# A nanobody against a Eubacteriales transporter

The target is a Eubacteriales transporter, possibly just one domain of it: MFNLFNQSRANRRPPSGPPPNFVPTKGQGKKMNLNAAPLGGNNPATMAVDPGAIFPCVNRFVYIWPTNGPGFWAFVTFVGRRSIAGWRFGRRGFRYFGMDLRNIEEFFCN

The starting binder is a nanobody (VHH): EVQLVESGGGVVQPGGSLRLSCVASRIDISDDDVAWYRQTPGNQRDWLATIDSGGRTEYADSVKGRFTVSRDNAKNTVYLQMNSLRPEDTALYYCRDDDDDYWGQGTLVTVSS

Predicted structure:
Amino acid sequence: MFNLFNQSRANRRPPSGPPPNFVPTKGQGKKMNLNAAPLGGNNPATMAVDPGAIFPCVNRFVYIWPTNGPGFWAFVTFVGRRSIAGWRFGRRGFRYFGMDLRNIEEFFCN
Amino acid sequence: EVQLVESGGGVVQPGGSLRLSCVASRIDISDDDVAWYRQTPGNQRDWLATIDSGGRTEYADSVKGRFTVSRDNAKNTVYLQMNSLRPEDTALYYCRDDDDDYWGQGTLVTVSS
């Protein structure tokens, strides 16, 4: 039973307050690598994405740097094997969003 | 009815500069995040730069240090200053209102000798 990775009906509401009032600098977060960890060589890391790196951010604000787009604050409510979901913060408030882990370059869990 | 209109594209030599403008009508973009993208045939649109409502900017690594986004809210306009242009910057350039998901028609930039 993997309901911890699915958005429940209780998570239909966005967070009641805004995200942190700062924007972290790229490099202060953790990178999302696309592959498995290196096998002991000096080669760069991996093509497989490790959802375990971002799982501790569930029910927290996370600043996300996408691979193709600007960074943004989100409130993450779900981390699955391939994707995350939650509420993306913008000028018009929160919007529900989902995003493939492969499209995350770096994240900063607040 | 809502329109974003890009202008300022043209033909320029490598190393040259261009300034693009994005003028909005029938929507006030002063409180919105506005972004620039570019596209070459057969490829997805690549994000270049974003300016938020408070004037904070963010850039893709491919253009950081060469391109500058700015806004003039009194004119409902966002600019992209492009310096040190290279042939690989040849593309159709779009502005986008990220908050309302409106796109302009694009303005063509050709960097060629």

The site on the target combines the strand residues Tyr63, Trp65, Arg88 and Arg95 with the loop residues Val23, Asn68 to Gly71, and Gly90 to Arg92. It offers both positive charge and nonpolar surface. Numbering runs sequentially along each chain and follows no antibody scheme.

None of these binders has been made or tested, so every structure and outcome is a prediction. Each trial mutates the best design so far, called the parent sequence, and is compared with it.

## CDR1, CDR3 and the arginine loop

Trial 1. Which is predicted to bind more tightly, the CDR3 variant D100Y or the parent sequence?

Result: The parent sequence, by a wide margin. Its Asp100 forms a salt bridge with target Arg92, whereas the tyrosine variant cannot be placed reliably on the target. Losing a negative charge beside an arginine, or adding a bulky ring there, may be responsible.

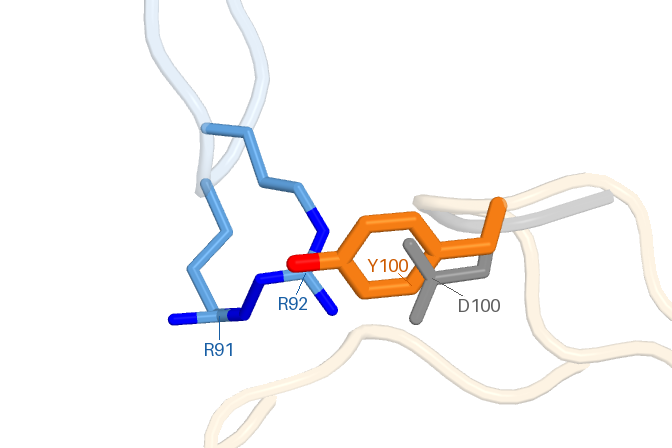
D100Y overlaid on the parent's pose near target Arg91 and Arg92, with the old side chain gray, the new one orange and target residues blue. Here and below, any dashes link polar atoms that lie close in one sampled model; only those that persist from model to model count as bonds in the text.

Trial 2. Do D32R in CDR1 and D98I in CDR3 together increase predicted binding, decrease it or leave it unchanged?

Result: They increase it, and both are carried forward. Binder Asp32 gives up salt bridges to target Arg91 and Arg92, and its replacement puts a positive charge near Arg92. Ile98, like the aspartate before it, only grazes target Pro70. These contacts do not explain the gain, and neither mutation can be credited alone.

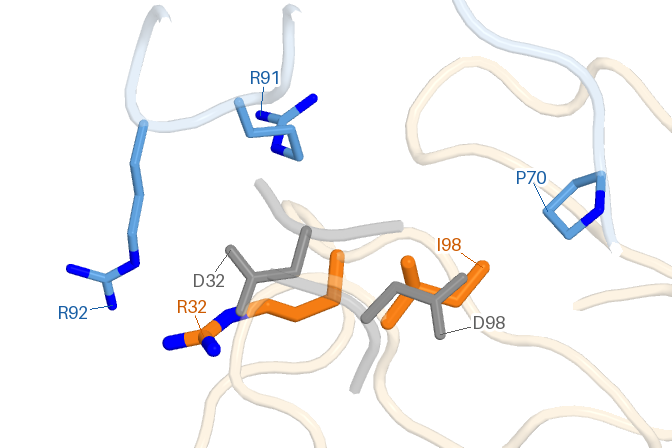
D32R and D98I with target Pro70, Arg91 and Arg92.

Trial 3. Would you keep or drop the CDR1 mutation D33W?

Result: Drop it; predicted binding suffers badly. Binder Asp33 has no consistent target contact, yet tryptophan leaves the model without a trustworthy pose. The contacts offer no reason, though the aspartate might support the shape of the loop.

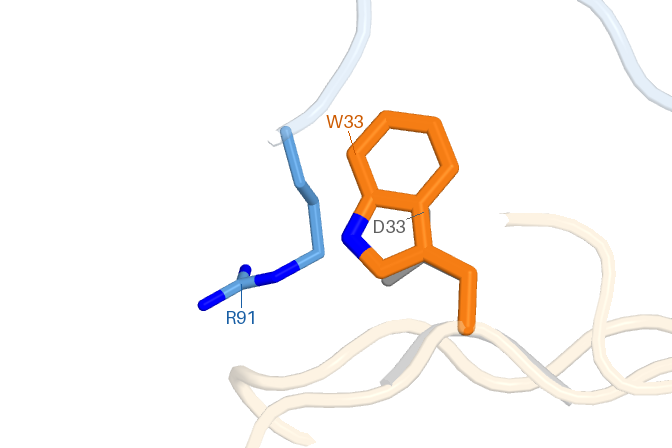
D33W overlaid on the parent's pose near target Arg91.

Trial 4. Compare the CDR1 variant R32W with the parent sequence: which is expected to bind more tightly?

Result: The variant, which becomes the parent sequence. Binder Arg32 sits near the like charge of target Arg92, while Trp32 lies against target Arg91. Relief of repulsion probably helps, and an aromatic ring is a good partner for arginine's flat, charged end.

CDR3 adjusts too. Binder Asp97 gains a salt bridge to Arg91 and Ile98 settles against target Pro70, while Asp99 loses its packing with Arg91 and Asp100 its bridge to Arg92.

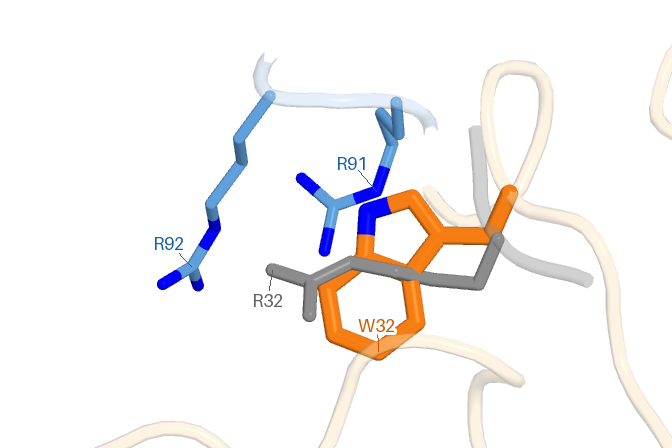
R32W with target Arg91 and Arg92.

## The surface around Pro70

Trial 5. How would you classify the predicted effect of R56N with E58V, both in CDR2: increased, decreased or unchanged binding?

Result: Greatly decreased, with no dependable pose. In the parent sequence, Arg56 rests on target Val23, and Glu58 touches target Pro70 and hydrogen-bonds to the Gly71 backbone. Asparagine has less reach and valine's side chain cannot hydrogen-bond, so either could contribute.

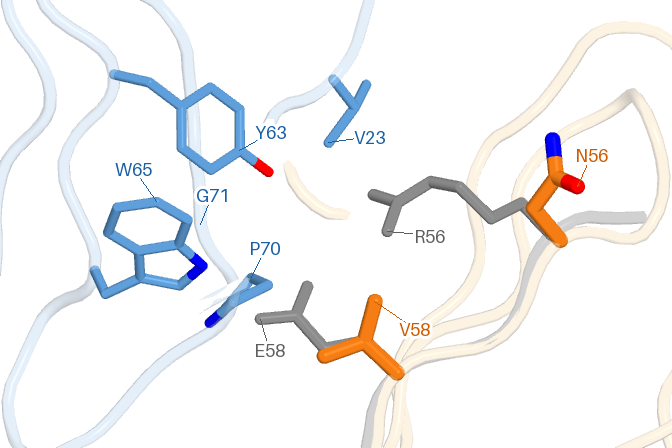
R56N and E58V overlaid on the parent's pose near target Val23, Tyr63, Trp65, Pro70 and Gly71.

Trial 6. Is I98T, in CDR3, a mutation to keep or to drop?

Result: Either way; predicted binding hardly shifts, and the parent sequence retains Ile98. Threonine trades packing against target Pro70 for light contact with Pro70, Arg88 and Arg95. Meanwhile, binder Asp99 gains packing with target Arg91 and a hydrogen bond to the Arg92 backbone, which may compensate.

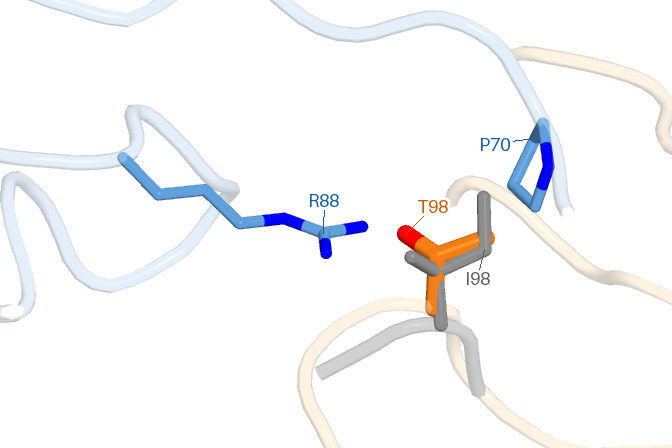
I98T with target Pro70 and Arg88.

Trial 7. Which should bind more tightly in the model, the parent sequence or a variant with W32D and I98H?

Result: The parent sequence, by far. Binder Asp32 forms a salt bridge to target Arg92 in place of tryptophan's contact with Arg91. His98 stays against target Pro70 and adds a hydrogen bond to Arg88.

Elsewhere in the binder, Asp100 regains Arg92 and Asp99 packs with Arg91, but Asp97 loses its Arg91 bridge and Asp99 its backbone hydrogen bond to target Arg95. Either mutation may be at fault, and the new polar contacts evidently do not cover the cost.

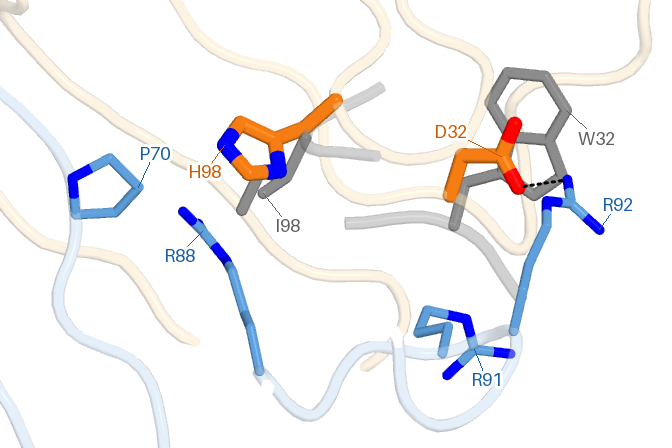
W32D and I98H with target Pro70, Arg88, Arg91 and Arg92.

Trial 8. Does I98Y alone raise predicted binding, lower it or leave it unchanged?

Result: It lowers it. Tyrosine keeps the contact with target Pro70 and also leans on and hydrogen-bonds to Arg88, while the binder's framework Trp47 gains packing with target Asn68. The added contacts do not explain a loss. A large ring may simply fit this spot less well than isoleucine or threonine.

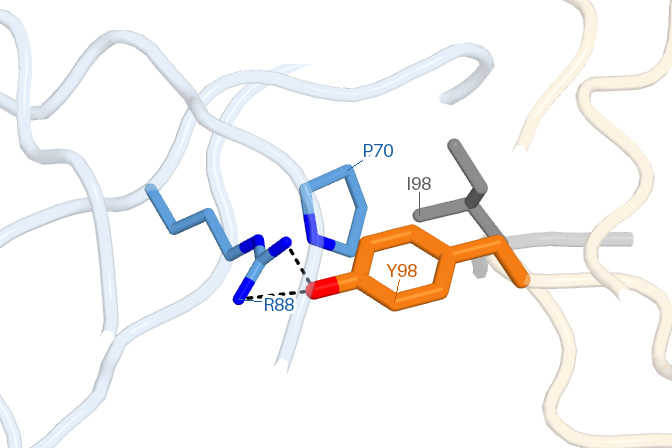
I98Y with target Pro70 and Arg88.

## The CDR loops across the site

Trial 9. Would you keep D31W in CDR1 together with D97Y in CDR3?

Result: Drop them; predicted binding falls steeply and the pose becomes uncertain. In the parent sequence, Asp31 only brushes target Arg91, while Asp97 forms a salt bridge with it. Losing that bridge is a plausible cause, but two new rings could also crowd the arginine.

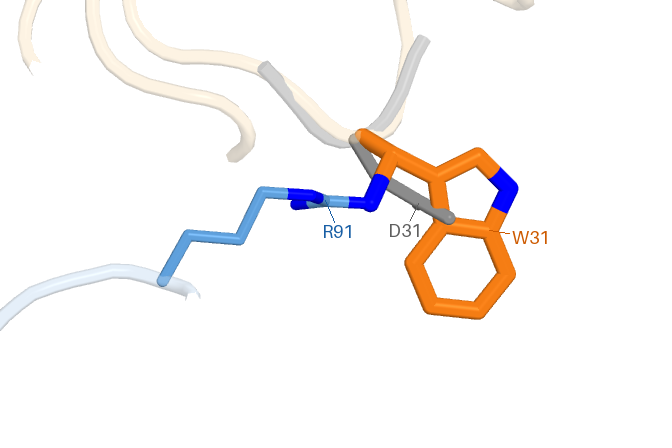
D31W with target Arg91.

Trial 10. Set the CDR2 variant with D52F and G55D against the parent sequence: which is predicted to hold the target more tightly?

Result: The variant, and both mutations are carried forward. Binder Asp52 has no lasting target contact, whereas Phe52 lies against target Pro70, a natural pairing of aromatic and proline rings. Position 55 makes no stable contact before or after.

Binder Arg56 and Glu58 gain hydrogen bonds to target Tyr63, Glu58 leaves Pro70, and Trp47 packs with target Asn68. The contacts point toward Phe52, but an indirect effect of Asp55 cannot be excluded.

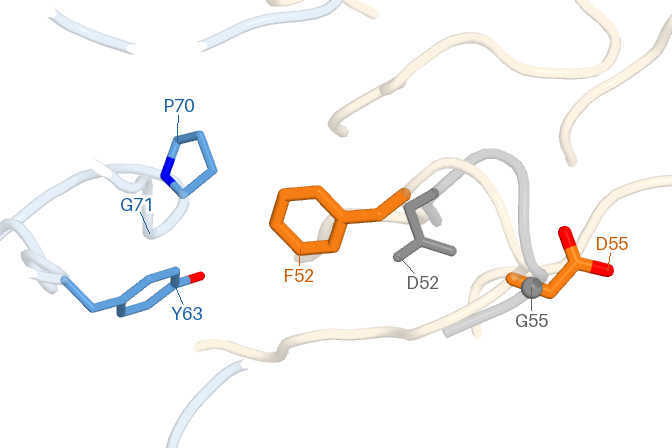
D52F and G55D with target Tyr63, Pro70 and Gly71.

Trial 11. With R56P and E58D in CDR2, is predicted binding increased, decreased or unchanged?

Result: Sharply decreased. Binder Pro56 still touches target Val23 but cannot hydrogen-bond to Tyr63. Asp58 bonds to target Trp65 in place of Tyr63 and the Gly71 backbone, and binder Trp47 loses its packing with Asn68. Aspartate preserves the charge, so the cost may lie in its shorter reach, in proline's rigidity or in the lost bonds.

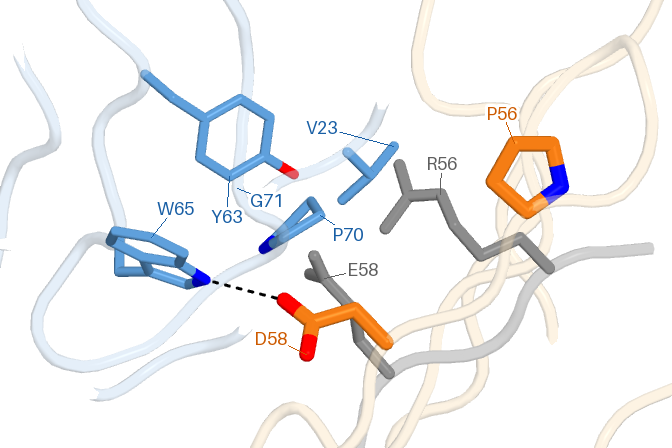
R56P and E58D with target Val23, Tyr63, Trp65, Pro70 and Gly71.

Trial 12. Should the variant with W32K and I98W be kept or dropped?

Result: Dropped; modelled binding is much weaker. Binder Lys32 only skims target Arg91, where tryptophan made close contact, and Trp98 extends from target Pro70 to Arg88. Binder Asp97 loses its Arg91 bridge, and Asp99 loses its contact with target Gly90 and its hydrogen bond to the Arg91 backbone. Both the missing ring at 32 and the extra bulk at 98 could unsettle CDR3.

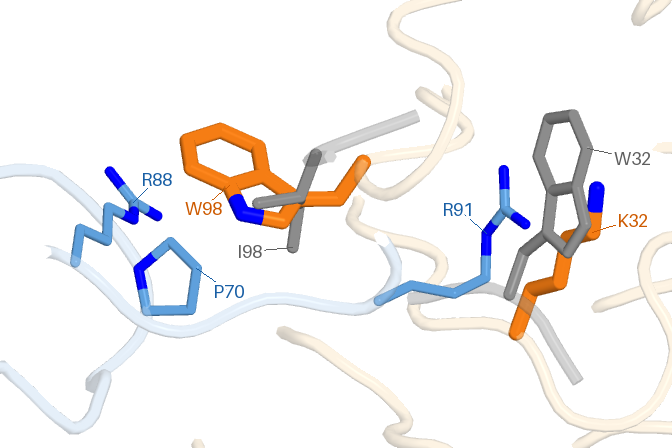
W32K and I98W with target Pro70, Arg88 and Arg91.

Trial 13. Which has the stronger predicted binding, the parent sequence or the variant with D33P and I98S?

Result: The parent sequence, by a large margin. Binder Pro33 loses aspartate's now faint contact with target Arg91, and Ser98 leaves Pro70 to graze target Arg88, Gly90 and Arg91.

Binder Ile27, Trp32 and Asp99 find new contacts along the arginine loop, but the Asp99 bridge to Arg91, the Arg56 bond to Tyr63 and the Trp47 packing with Asn68 disappear. Since the small threonine is tolerated at 98 and tryptophan is not at 33, proline is a reasonable suspect, though it is not tested alone.

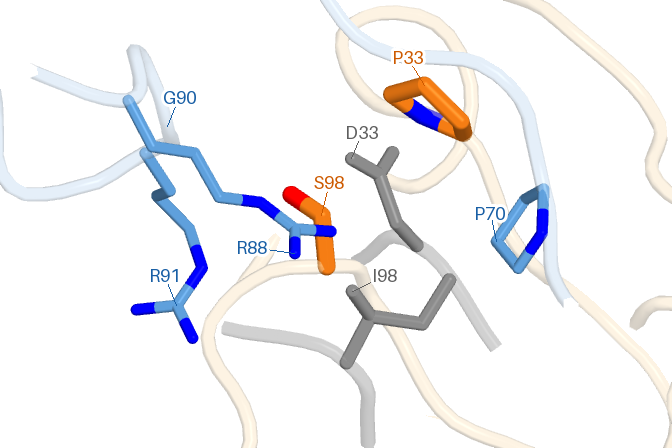
D33P and I98S with target Pro70, Arg88, Gly90 and Arg91.

## The CDR3 aspartates and the CDR2 flank

Trial 14. Classify the predicted effect of D97G with D100G: does binding rise, fall or hold?

Result: It falls a long way, and no reliable pose emerges. In the current parent sequence, Asp97 pairs with target Arg91, while Asp100 forms salt bridges with Arg91, Arg92 and Arg95 and lies against Arg92. Glycines remove these charges and probably loosen the loop as well.

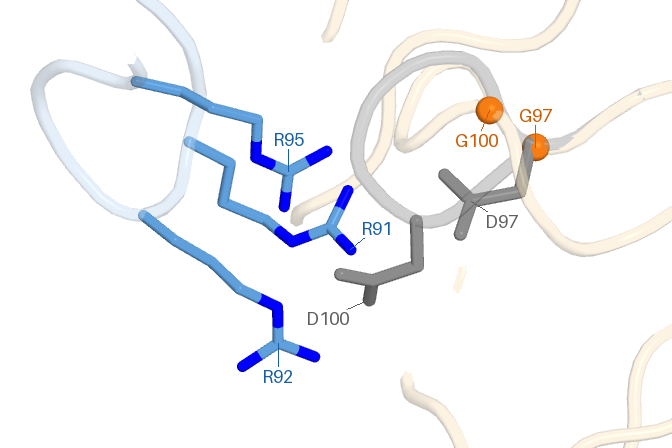
D97G and D100G overlaid on the parent's pose near target Arg91, Arg92 and Arg95.

Trial 15. Would you keep or drop D99Y with D100W?

Result: Drop them; predicted binding is far poorer and the placement is doubtful. Binder Asp99 nestles against target Gly90 and Arg91, pairs with the Arg91 charge and hydrogen-bonds to its backbone, while its own backbone bonds to target Arg95. Aromatic rings can lie against arginine, but they seem unable to replace the charge pairing of Asp99 and Asp100.

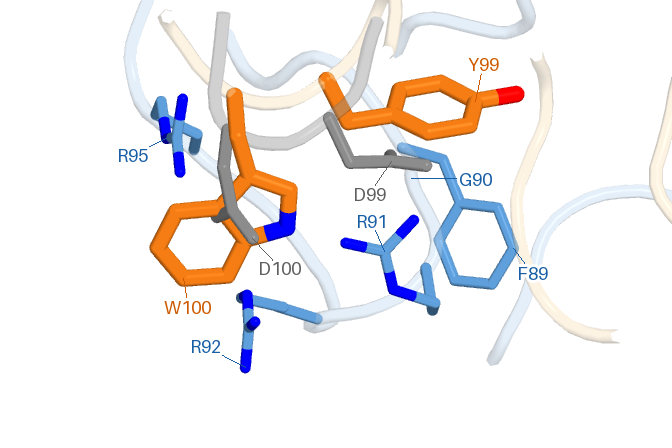
D99Y and D100W overlaid on the parent's pose near target Phe89, Gly90, Arg91, Arg92 and Arg95.

Trial 16. Between the parent sequence and a variant with R56H and D100N, which is expected to bind more tightly?

Result: The parent sequence, by a long way. Binder His56 keeps target Val23 but loses the hydrogen bond to Tyr63. Asn100 exchanges the salt bridges for a hydrogen bond to target Arg92. Asparagine is close to aspartate in size, which hints that charge matters here, although His56 may share the cost.

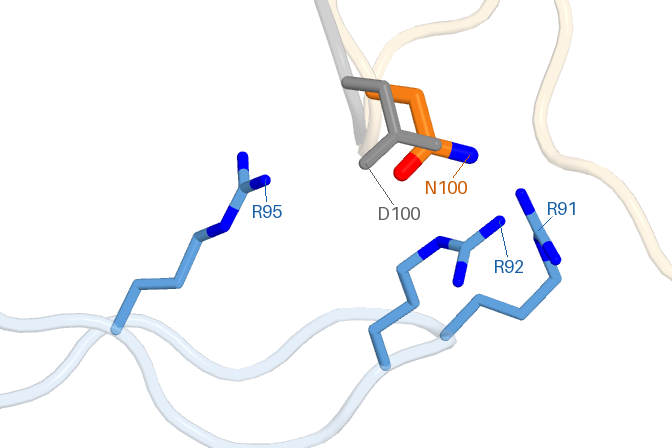
D100N with target Arg91, Arg92 and Arg95.

Trial 17. Does D99N alone strengthen predicted binding, weaken it or make no difference?

Result: It weakens it. Binder Asn99 still rests on target Arg91 but loses the salt bridge, the hydrogen bonds and the Gly90 contact. Asp97 and Asp100 also lose their bridges to Arg91, although binder Asp31 gains a backbone hydrogen bond to it. With shape nearly preserved, the charge at 99 appears to help organize its neighbors.

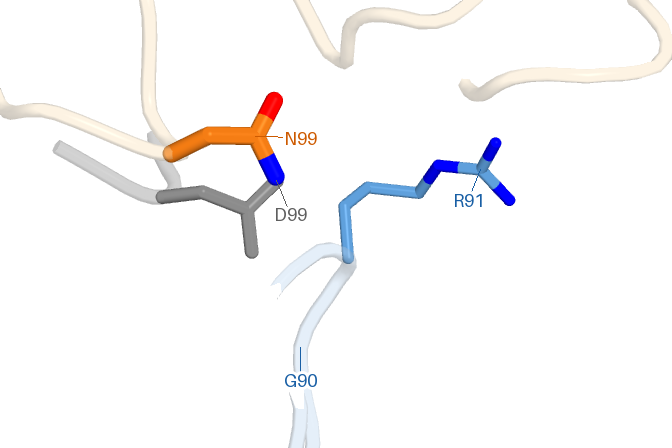
D99N with target Gly90 and Arg91.

Trial 18. Is the variant with R56P and I98L one to keep or to drop?

Result: Drop it; predicted binding suffers heavily. Binder Leu98 touches target Pro70 as isoleucine does, and Pro56 again keeps Val23 but loses the Tyr63 hydrogen bond. Binder Phe52 gains contact with Val23 and Glu58 packs with Tyr63, while Trp47 loses its packing with Asn68. The echo of trial 11 casts suspicion on proline without clearing leucine.

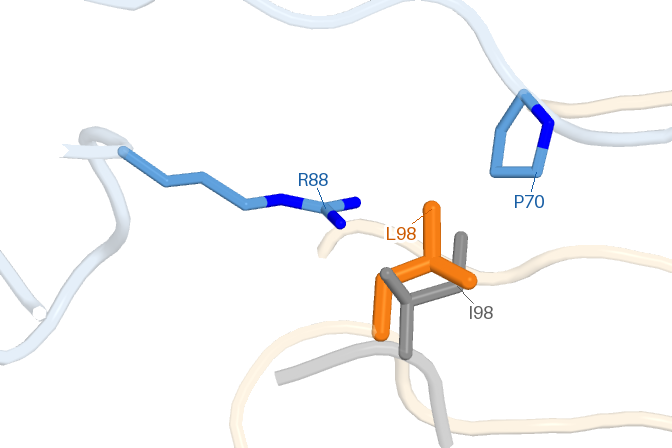
I98L with target Pro70 and Arg88.

Trial 19. Which does the model expect to bind more tightly, the variant with F52M and D99S or the parent sequence?

Result: The parent sequence, by far. Binder Met52 does not hold phenylalanine's contact with target Pro70. Ser99 retains the packing with target Gly90 and Arg91 and the bond to the Arg91 backbone, but loses the salt bridge and the Arg95 bond. Binder Trp47 also loses its packing with Asn68. Both ends of the site give something up, so either mutation could contribute.

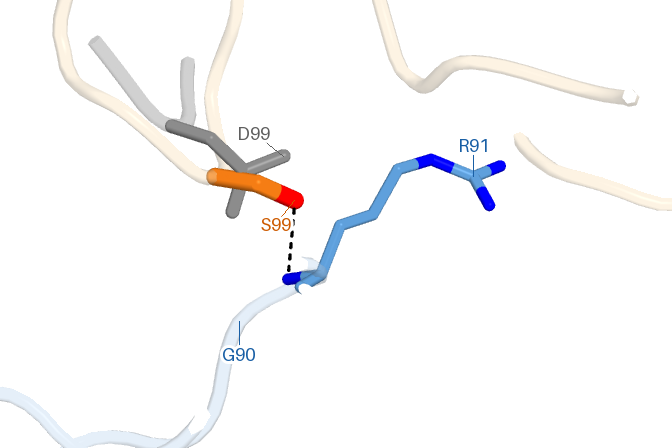
D99S with target Gly90 and Arg91.

## The whole interface

The best design overall comes from trial 10 and carries D32W, D52F, G55D and D98I. It is predicted to bind far better than the start, with moderate confidence in the modelled interface.

Its sequence is: EVQLVESGGGVVQPGGSLRLSCVASRIDISDWDVAWYRQTPGNQRDWLATIFSGDRTEYADSVKGRFTVSRDNAKNTVYLQMNSLRPEDTALYYCRDIDDDYWGQGTLVTVSS

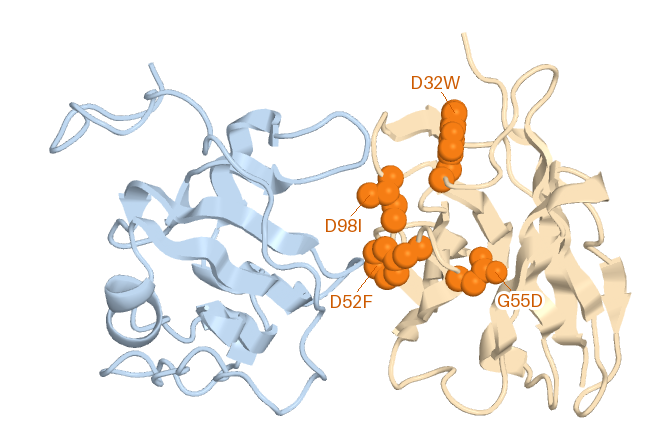
The final complex, with the target pale blue, the binder pale orange and side chains that differ from the start as orange spheres.

What does this target want from a binder? Facing its Arg91, Arg92 and Arg95, the predictions favor negative charge at binder positions 97, 99 and 100, with single-mutation evidence for 99 and 100. At position 32 they favor tryptophan lying against Arg91.

Around target Pro70, they favor close packing from framework Trp47, Thr50, Phe52 and a compact, branched residue at 98, either isoleucine or threonine. On the flank, they favor the long polar side chains of Arg56 and Glu58, which reach target Tyr63 and, for Glu58, the Gly71 backbone. The framework backbone at Arg45 and Trp47 bonds to target Asn68, though neither position is varied.

The predictions argue against neutralizing the aspartates at 97, 99 and 100, placing a positive charge at 32 or a large ring at 98, and replacing Asp33 with tryptophan. They also disfavor proline at 33 or 56 and shorter side chains at 56 and 58, though that evidence comes only from paired mutations.